Engineering an antibody Fv against a glutaredoxin domain

The target was a glutaredoxin domain-containing protein from Gammaproteobacteria. Its binding site spanned a helix rich in acidic residues, the loop following it, and the neighboring surface around a pair of cysteines.

Target sequence: MIEIWSKPNCVFCDKAEMLCKMKSLEYKKYMLDVDYSREDFMEKFPEARTFPQITMDGNYIGGFTELDAHLA

Starting Fv: VH: QVQLVQSGAEVKETGESLNISCKVSGNSSSSRIFSWVRQMPGNGLEWMGRISAKRSDTNYRPSFQGHVTISADKSTSTAYLQWRSLKASDTAMYYCARPVMDDPDDPDLIMFNHIWGQGTMVTVSS VL: EIVMTQSPLTLPVTPGAPASISCRSSQSLLASEGVYLLDWYLQKPGQSPQLLIYLASNRASGVPDRFSGSGSGTDFTLKISRVEAEDVGVYYCMQDVELPDFGQGTRLEIK

Computed backbone of the complex, before any changes:
């Protein structure tokens, strides 16, 4: 299961969700300041500097580029 | 507006213990992530370590490991910097800081900023 | 441990003149394509540090456009196109790979 930590107005967040839909993959999307706080994000992804951040089956994948490469 | 309020200036002697604090103030604020930064007289900034109270972990710069203890109380949003035995070389200004994720012009990037405390001057005489 | 080296350590500048500050790291600060974990801070006299540039080249909110950052890999530069009196202070580069660490600082002075 793919989990996508997203924010509003994030182009690559939308691309990550679309990629999951196009490949018929099960996913959940979380929205910043709605489903999780900024401190929650910083604690979970302390080295992240881009959105989105993505896990697959609980394992860290990275951002959109890493997900796209992983699913290629 | 969120502020970090540090405990007052300290004048101590070598070998004494010390605990200084940094508290988040504001109606809707809490914090679980804090850092301590040292600035010795006439010198630059040194990042000492960071604590995440929720993850129950503390990351120290190696030169500070074993000499100081960084801790935090999540329920009171307060961070602490503690010495068991002060040295004259501990004389410095100590800042606490918490990370803030700001909204940059590029929505795909993350801009980390920090909210800084006012500083706590620690003077240790030999 | 990543060593951050700034030059010059003291930079006297005539008002209105350009300024350039160099920062080198002992290893690459690349996180992903085009993203370097290198920030620039200014500590004005008697103040806490303030963020100027994040991720090598991006101005923080409210920072005048006379400030710009550039560089890649291990070599980074902060430029001020026209120095103003309010720019006096100590400039730090900071890497953020594991635990943040500052360069030694560059003290900008009006001469």
């Amino acid at each position: 299961m793919i989990e996508i930590w997203s924010k509003p107005n994030c182009v690559f967040c939308d691309k990550a969700e679309m990629l999951c839909k196009m490949k018929s993959l099960e996913y959940k999307k979380y929205m910043l300041d709605v489903d999780y706080s900024r401190e929650d994000f910083m604690e979970k992804f302390p080295e992240a500097r881009t959105f989105p951040q993505i896990t697959m089956d609980g394992n860290y994948i990275g951002g959109f580029t890493e997900l796209d490469a992983h699913l290629a | 507006q969120v502020q970090l309020v540090q405990s007052g200036a300290e004048v101590k002697e070598t070998g004494e213990s010390l605990n200084i604090s940094c508290k988040v103030s504001g109606n809707s604020s809490s914090s679980r992530i804090f850092s301590w930064v040292r600035q010795m007289p006439g010198n630059g900034l040194e990042w000492m370590g960071r604590i995440s109270a929720k993850r129950s972990d503390t990351n120290y710069r190696p030169s500070f490991q074993g000499h100081v203890t960084i801790s935090a109380d999540k329920s009171t949003s307060t961070a602490y910097l503690q010495w068991r035995s002060l040295k004259a070389s501990d004389t410095a200004m100590y800042y606490c800081a918490r990370p803030v994720m700001d909204d940059p012009d590029d929505p795909d990037l993350i801009m980390f900023n920090h909210i800084w405390g006012q500083g706590t001057m620690v003077t240790v005489s030999s | 441990e990543i060593v951050m080296t700034q030059s010059p350590l003291t930079l006297p500048v005539t008002p209105g003149a350009p300024a350039s500050i160099s920062c080198r790291s002992s290893q690459s600060l690349l996180a992903s394509e085009g993203v370097y974990l290198l920030d620039w801070y200014l500590q004005k006299p008697g103040q806490s540090p303030q963020l100027l540039i994040y991720l090598a080249s991006n101005r923080a909110s409210g920072v005048p456009d006379r400030f710009s950052g550039s560089g890649s890999g291990t070599d980074f530069t902060l430029k001020i196109s026209r120095v103003e009196a309010e720019d006096v202070g100590v400039y730090y580069c900071m890497q953020d790979v594991e635990l943040p660490d500052f360069g030694q600082g560059t003290r900008l002075e009006i001469k």

Antibody residues carry the prefix VH or VL, and unprefixed residues belong to the target. Numbering is sequential along each chain. All structures and binding effects described here were computed, and none was measured experimentally. Each candidate was made from the best design so far, called the parent.

The first candidate, VL L37I in CDR-L1, was predicted to leave the stability of the complex about the same. Leucine and isoleucine both lay against target R49, suggesting that either aliphatic shape could support the long arginine side chain. VL D96 added a backbone hydrogen bond to R49 without evident benefit, and the starting design remained the parent.

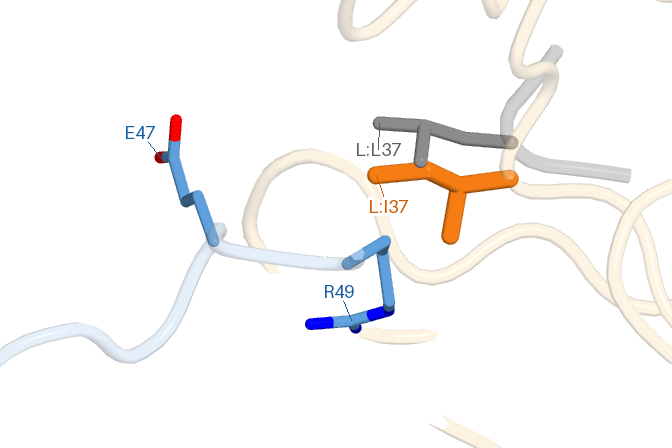
VL L37I is shown near target E47 and R49, with the old side chain gray, the new one orange and target residues blue. Only one of the repeated predictions is pictured each time, with dashes for its possible hydrogen bonds; the text goes by what most predictions agree on, which may be fewer bonds.

VH I33L, in CDR-H1, made no appreciable difference to predicted stability. Leucine covered target M42 and E43 as isoleucine had, apparently preserving the hydrophobic contact despite its different branching. The mutation was not kept.

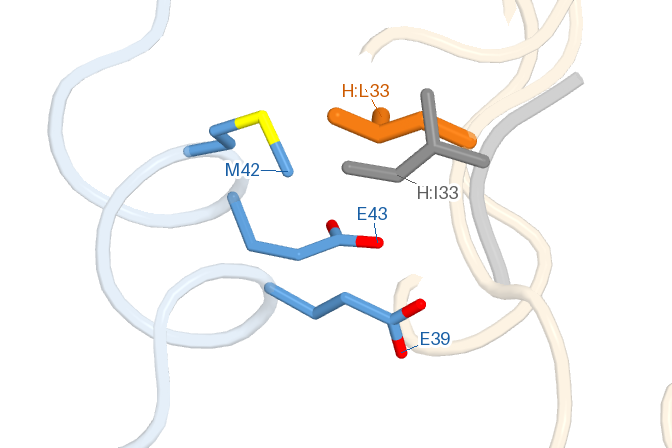
VH I33L is shown with target E39, M42 and E43.

In CDR-H3, VH I110H was predicted to destabilize the complex severely. Isoleucine had nestled among target F41, A48, R49, T50 and F51 while its backbone hydrogen-bonded to that of R49. The variant could not be placed reliably, so its contacts were unknown, but a flat, polar imidazole probably suited this phenylalanine-lined site poorly.

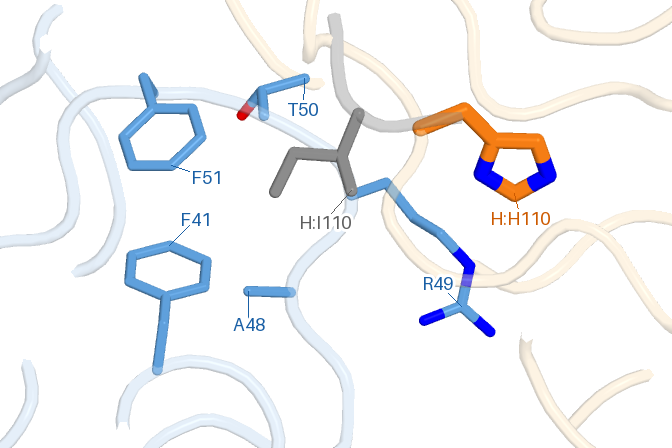
VH I110H is shown among target F41, A48, R49, T50 and F51.

A large destabilization was also predicted for VH I33K, which yielded no trustworthy bound structure. Since isoleucine and leucine had both fitted against target M42 and E43, the likely cost was burying a charge beside the methionine, even with acidic residues nearby. The parent was unchanged.

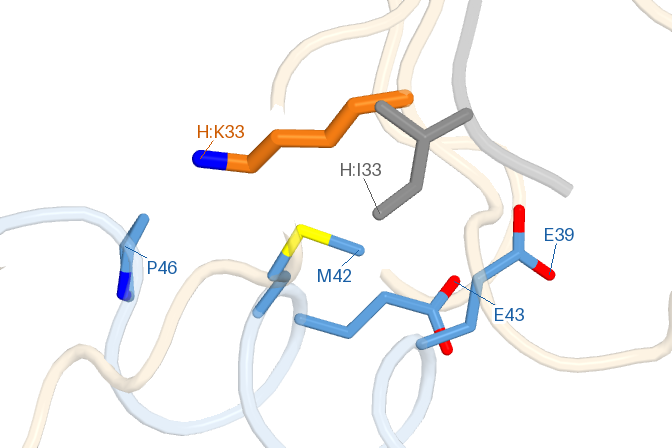
The VH I33K variant is laid onto the earlier design's pose, beside target E39, M42, E43 and P46.

VH D108N, in CDR-H3, was predicted to stabilize the complex and became the parent. Aspartate had touched target F12 and hydrogen-bonded to the backbones of V11 and F51. Asparagine kept these interactions, adding contact with C10 and a hydrogen bond to the F12 backbone. A neutral amide may have been easier to bury here than a carboxylate. Elsewhere, VL S32 gained a hydrogen bond to E66 and VL E33 bonded to T65, while VH K54 lost its salt bridge to D40.

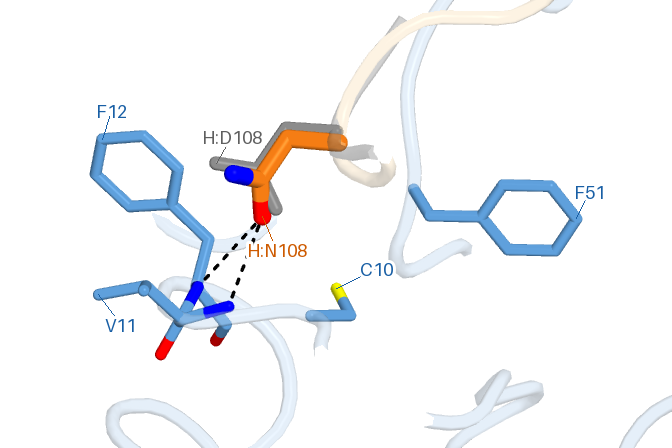
VH D108N is shown with target C10, V11, F12 and F51.

The next candidate combined VH R55Y with VH F112Q and was predicted to stabilize the complex. In CDR-H2, the arginine's hydrogen bond to the target E43 backbone gave way to tyrosine packing against E43 and K44, and VH S52 also settled against E43. In CDR-H3, phenylalanine had contacted M42 and R49, whereas glutamine only grazed P46 and R49. The new packing may have outweighed what was lost, but neither mutation was tested alone. Both were carried forward.

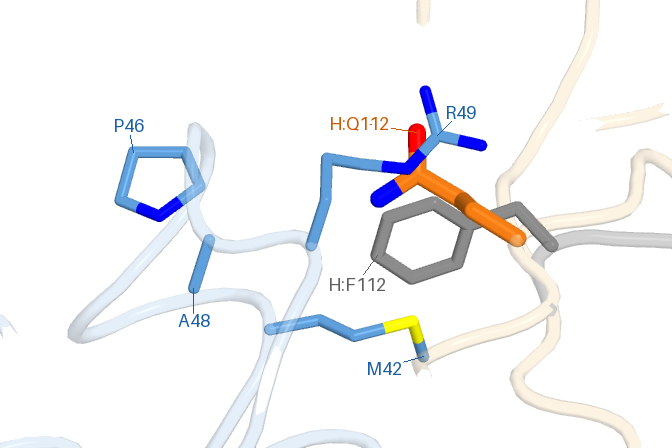
VH F112Q is shown with target M42, P46, A48 and R49.

The framework mutation VL Y54E was predicted to destabilize the complex strongly and was discarded. Tyrosine had scarcely reached target R49, whereas glutamate formed a salt bridge with it, and VH Q112 gained contact with M42. These gains did not explain the result. Possibly the aromatic ring had supported neighboring antibody loops.

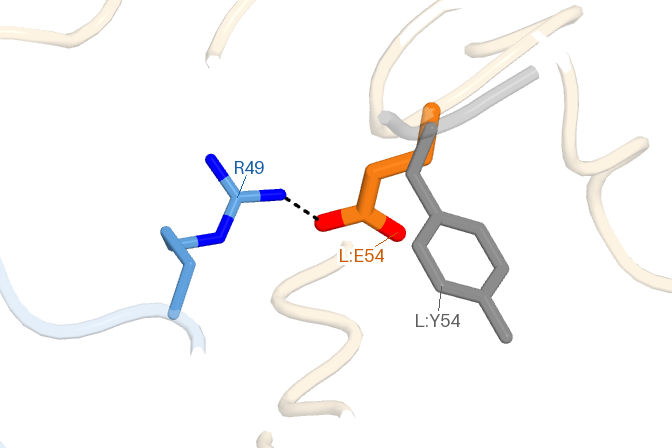
VL Y54E is shown beside target R49.

Together, VH S30G and VL S32F were predicted to destabilize the complex greatly. VH position 30 only brushed target E39 with either residue. At VL position 32, phenylalanine traded the serine's hydrogen bond to E66 for contact with T50, which VL E33 no longer touched. VH R32 also lost its backbone hydrogen bond to E39, and VH S52 its packing against E43. The ring's bulk or glycine's flexibility could have been responsible, and both serines were retained.

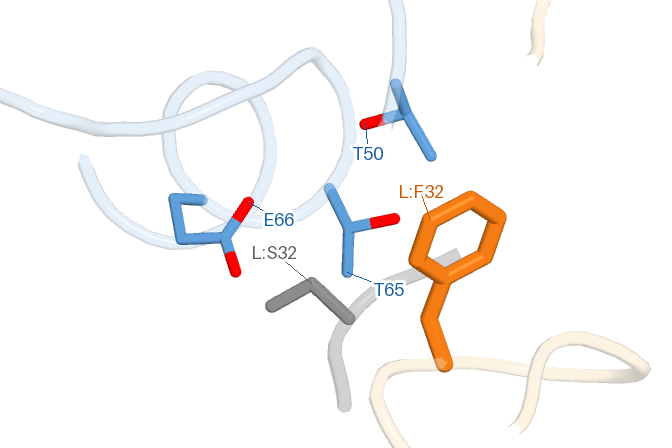
VL S32F is shown with target T50, T65 and E66.

Pairing VH K54W with VH D103R produced a large predicted destabilization, and neither was kept. Tryptophan shifted the lysine's packing and hydrogen bonding from target E43 to K44. The second mutation removed a salt bridge to R38 and left the new arginine without a steady partner, plausibly through charge repulsion. VH R32 also lost its hold on E39 and D40, and new contacts from VH Q112 evidently did not compensate.

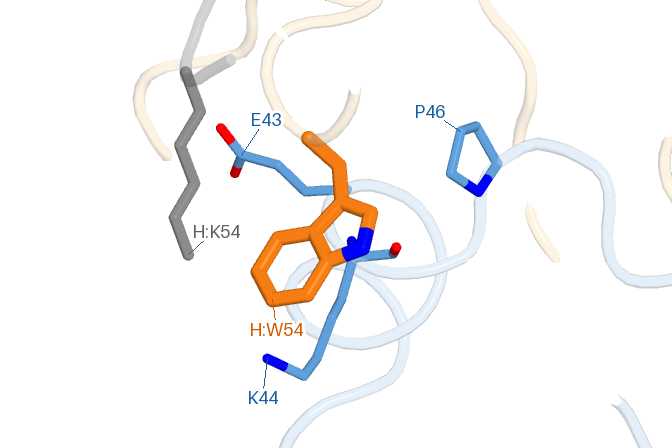
VH K54W is shown near target E43, K44 and P46, with the old binder laid onto the new pose.

VL P100R, in CDR-L3, was predicted to stabilize the complex. Neither proline nor arginine touched the target consistently, so direct contacts offered no explanation. A change in loop conformation or longer-range attraction to the acidic surface was possible. This candidate became the parent.

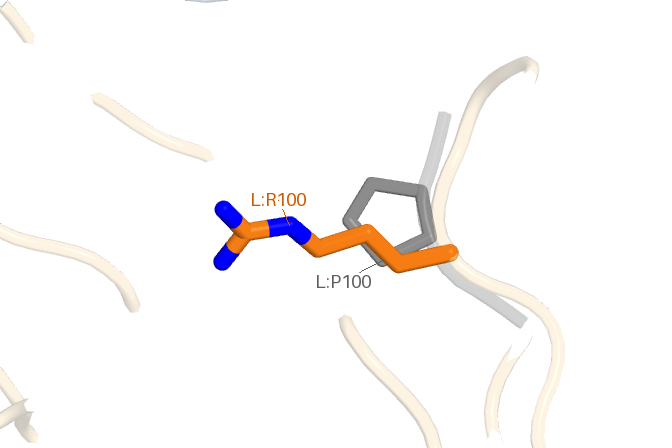
VL P100R is shown with no target residue close enough to draw.

The combination of VH Y55D and VL D39L was predicted to destabilize the complex and was set aside. Aspartate gave up the tyrosine's contact with target E43 and brought negative charge toward an acidic helix. Leucine removed the VL D39 salt bridge to R49, and VL R100 now lay near that like-charged arginine. Either mutation could have accounted for the loss.

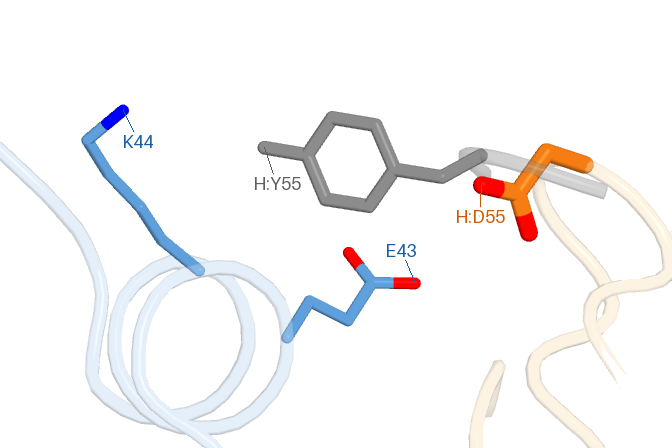
VH Y55D is shown with target E43 and K44.

For VH R32N with VH S52A, the prediction was a less stable complex. Arginine had formed salt bridges to target D40 and E43, rested against E39 and E43, and made a backbone hydrogen bond to E39. Asparagine offered only a backbone hydrogen bond to E43. Alanine, lacking the serine hydroxyl that had bonded to E43, touched P46 instead. The parent stayed as it was.

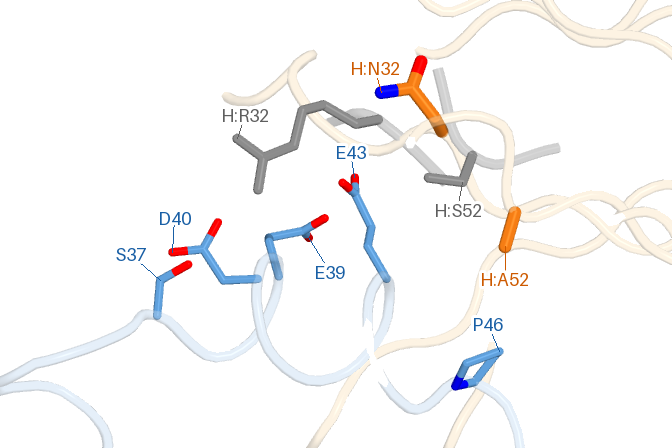
VH R32N and VH S52A are shown with target S37, E39, D40, E43 and P46.

VL Y36N, in CDR-L1, was predicted to be roughly neutral and was not adopted. Neither side chain engaged the target steadily, which probably explained the tolerance. Nearby, VL E33 shifted its packing from T50 to F12.

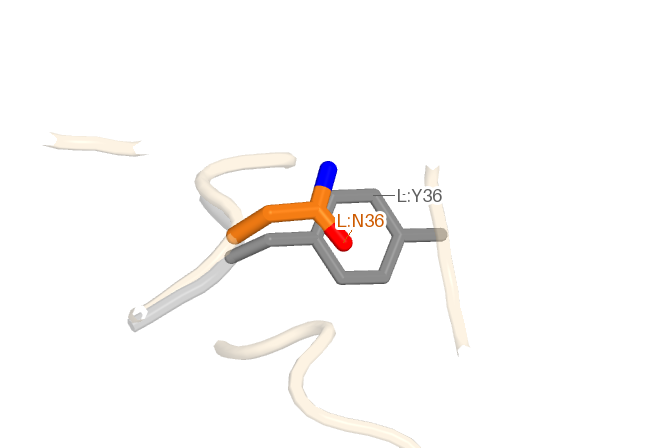
VL Y36N is shown with no target residue within drawing distance.

Combining VH D102E with VL Y36N likewise left predicted stability essentially unchanged. The longer glutamate still only skimmed target R38, VL position 36 again found no steady partner, and VL E33 lost contact with T50. Neither mutation was retained.

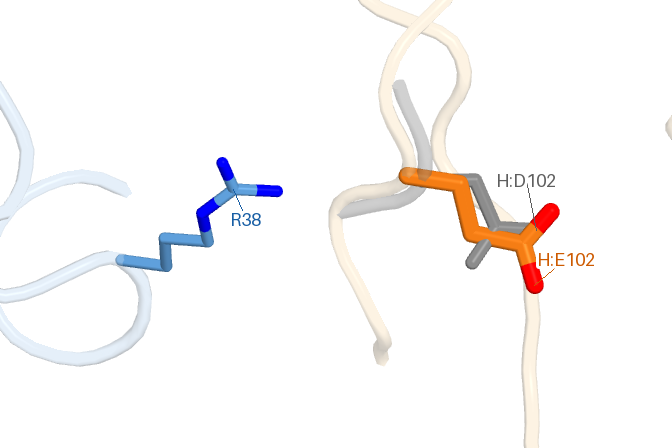
VH D102E is shown beside target R38.

On its own, VH R32N was predicted to destabilize the complex. The salt bridges to target D40 and E43 and the contacts with E39 again gave way to a backbone hydrogen bond to E43. A new bond from VH Q112 to the P46 backbone did not make up the difference. Replacing the arginine was therefore costly even with VH S52 intact, probably because asparagine lacked both its charge and its reach.

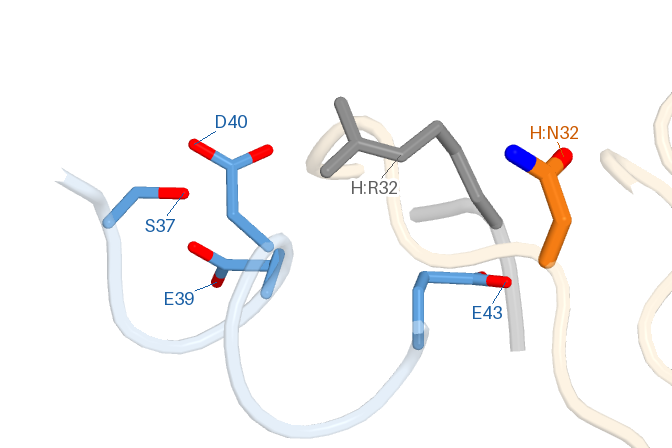
VH R32N is shown with target S37, E39, D40 and E43.

VH R32N accompanied by VH M111Y was also predicted to destabilize the complex, leaving the parent in place. Asparagine made only glancing contact with target E43, and neither methionine nor tyrosine at VH position 111 held onto the target. Backbone hydrogen bonds from VH M101 to R38 and from VH P107 to K7 disappeared, suggesting some rearrangement of CDR-H3.

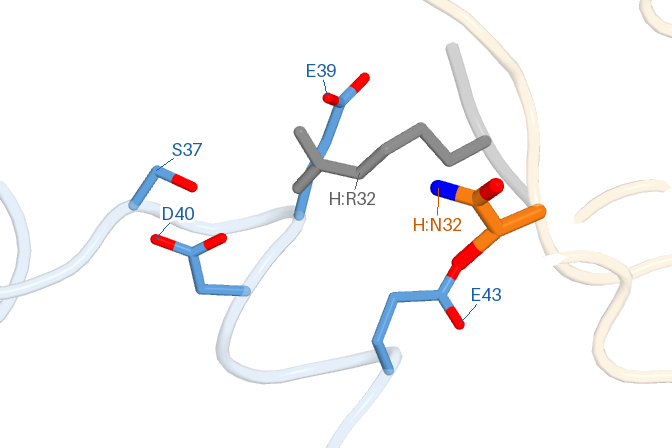
VH R32N is shown in this candidate beside target S37, E39, D40 and E43.

The best design overall carried VH R55Y, VH D108N, VH F112Q and VL P100R. It was predicted to form a far more stable complex than the starting Fv, with a confidently modelled interface.

Final Fv: VH: QVQLVQSGAEVKETGESLNISCKVSGNSSSSRIFSWVRQMPGNGLEWMGRISAKYSDTNYRPSFQGHVTISADKSTSTAYLQWRSLKASDTAMYYCARPVMDDPDDPNLIMQNHIWGQGTMVTVSS VL: EIVMTQSPLTLPVTPGAPASISCRSSQSLLASEGVYLLDWYLQKPGQSPQLLIYLASNRASGVPDRFSGSGSGTDFTLKISRVEAEDVGVYYCMQDVELRDFGQGTRLEIK

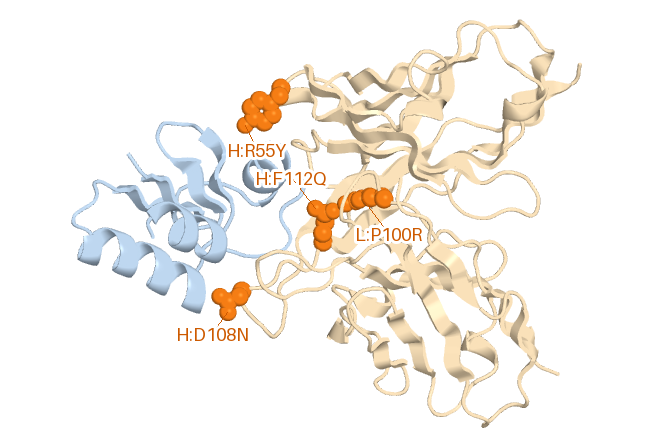
The whole final complex is shown with the target pale blue, the binder pale orange and side chains that differ from the start as orange spheres.

The predictions favored a binder with aliphatic side chains at the center of the interface: isoleucine at VH 110 against target F41 and F51, and isoleucine or leucine at VH 33 against M42. VH M101 contacted the same hydrophobic residues but was never varied. At VH 108, neutral asparagine was preferred to aspartate for hydrogen bonding to the V11 and F12 backbone.

Around that center, the predictions favored complementary charges, most clearly VH R32 against D40 and E43. Paired mutations gave less direct support for acids at VH 103 and VL 39, facing R38 and R49 respectively, for serine at VL 32 near E66, and for VH Y55 together with VH Q112. Arginine was preferred at VL 100 despite having no steady contact. The changes to avoid were polar or charged residues in the hydrophobic center, the removal of salt bridges at VH 32, VH 103 or VL 39, and the exchange of framework VL Y54 for glutamate, even though it offered R49 another salt bridge.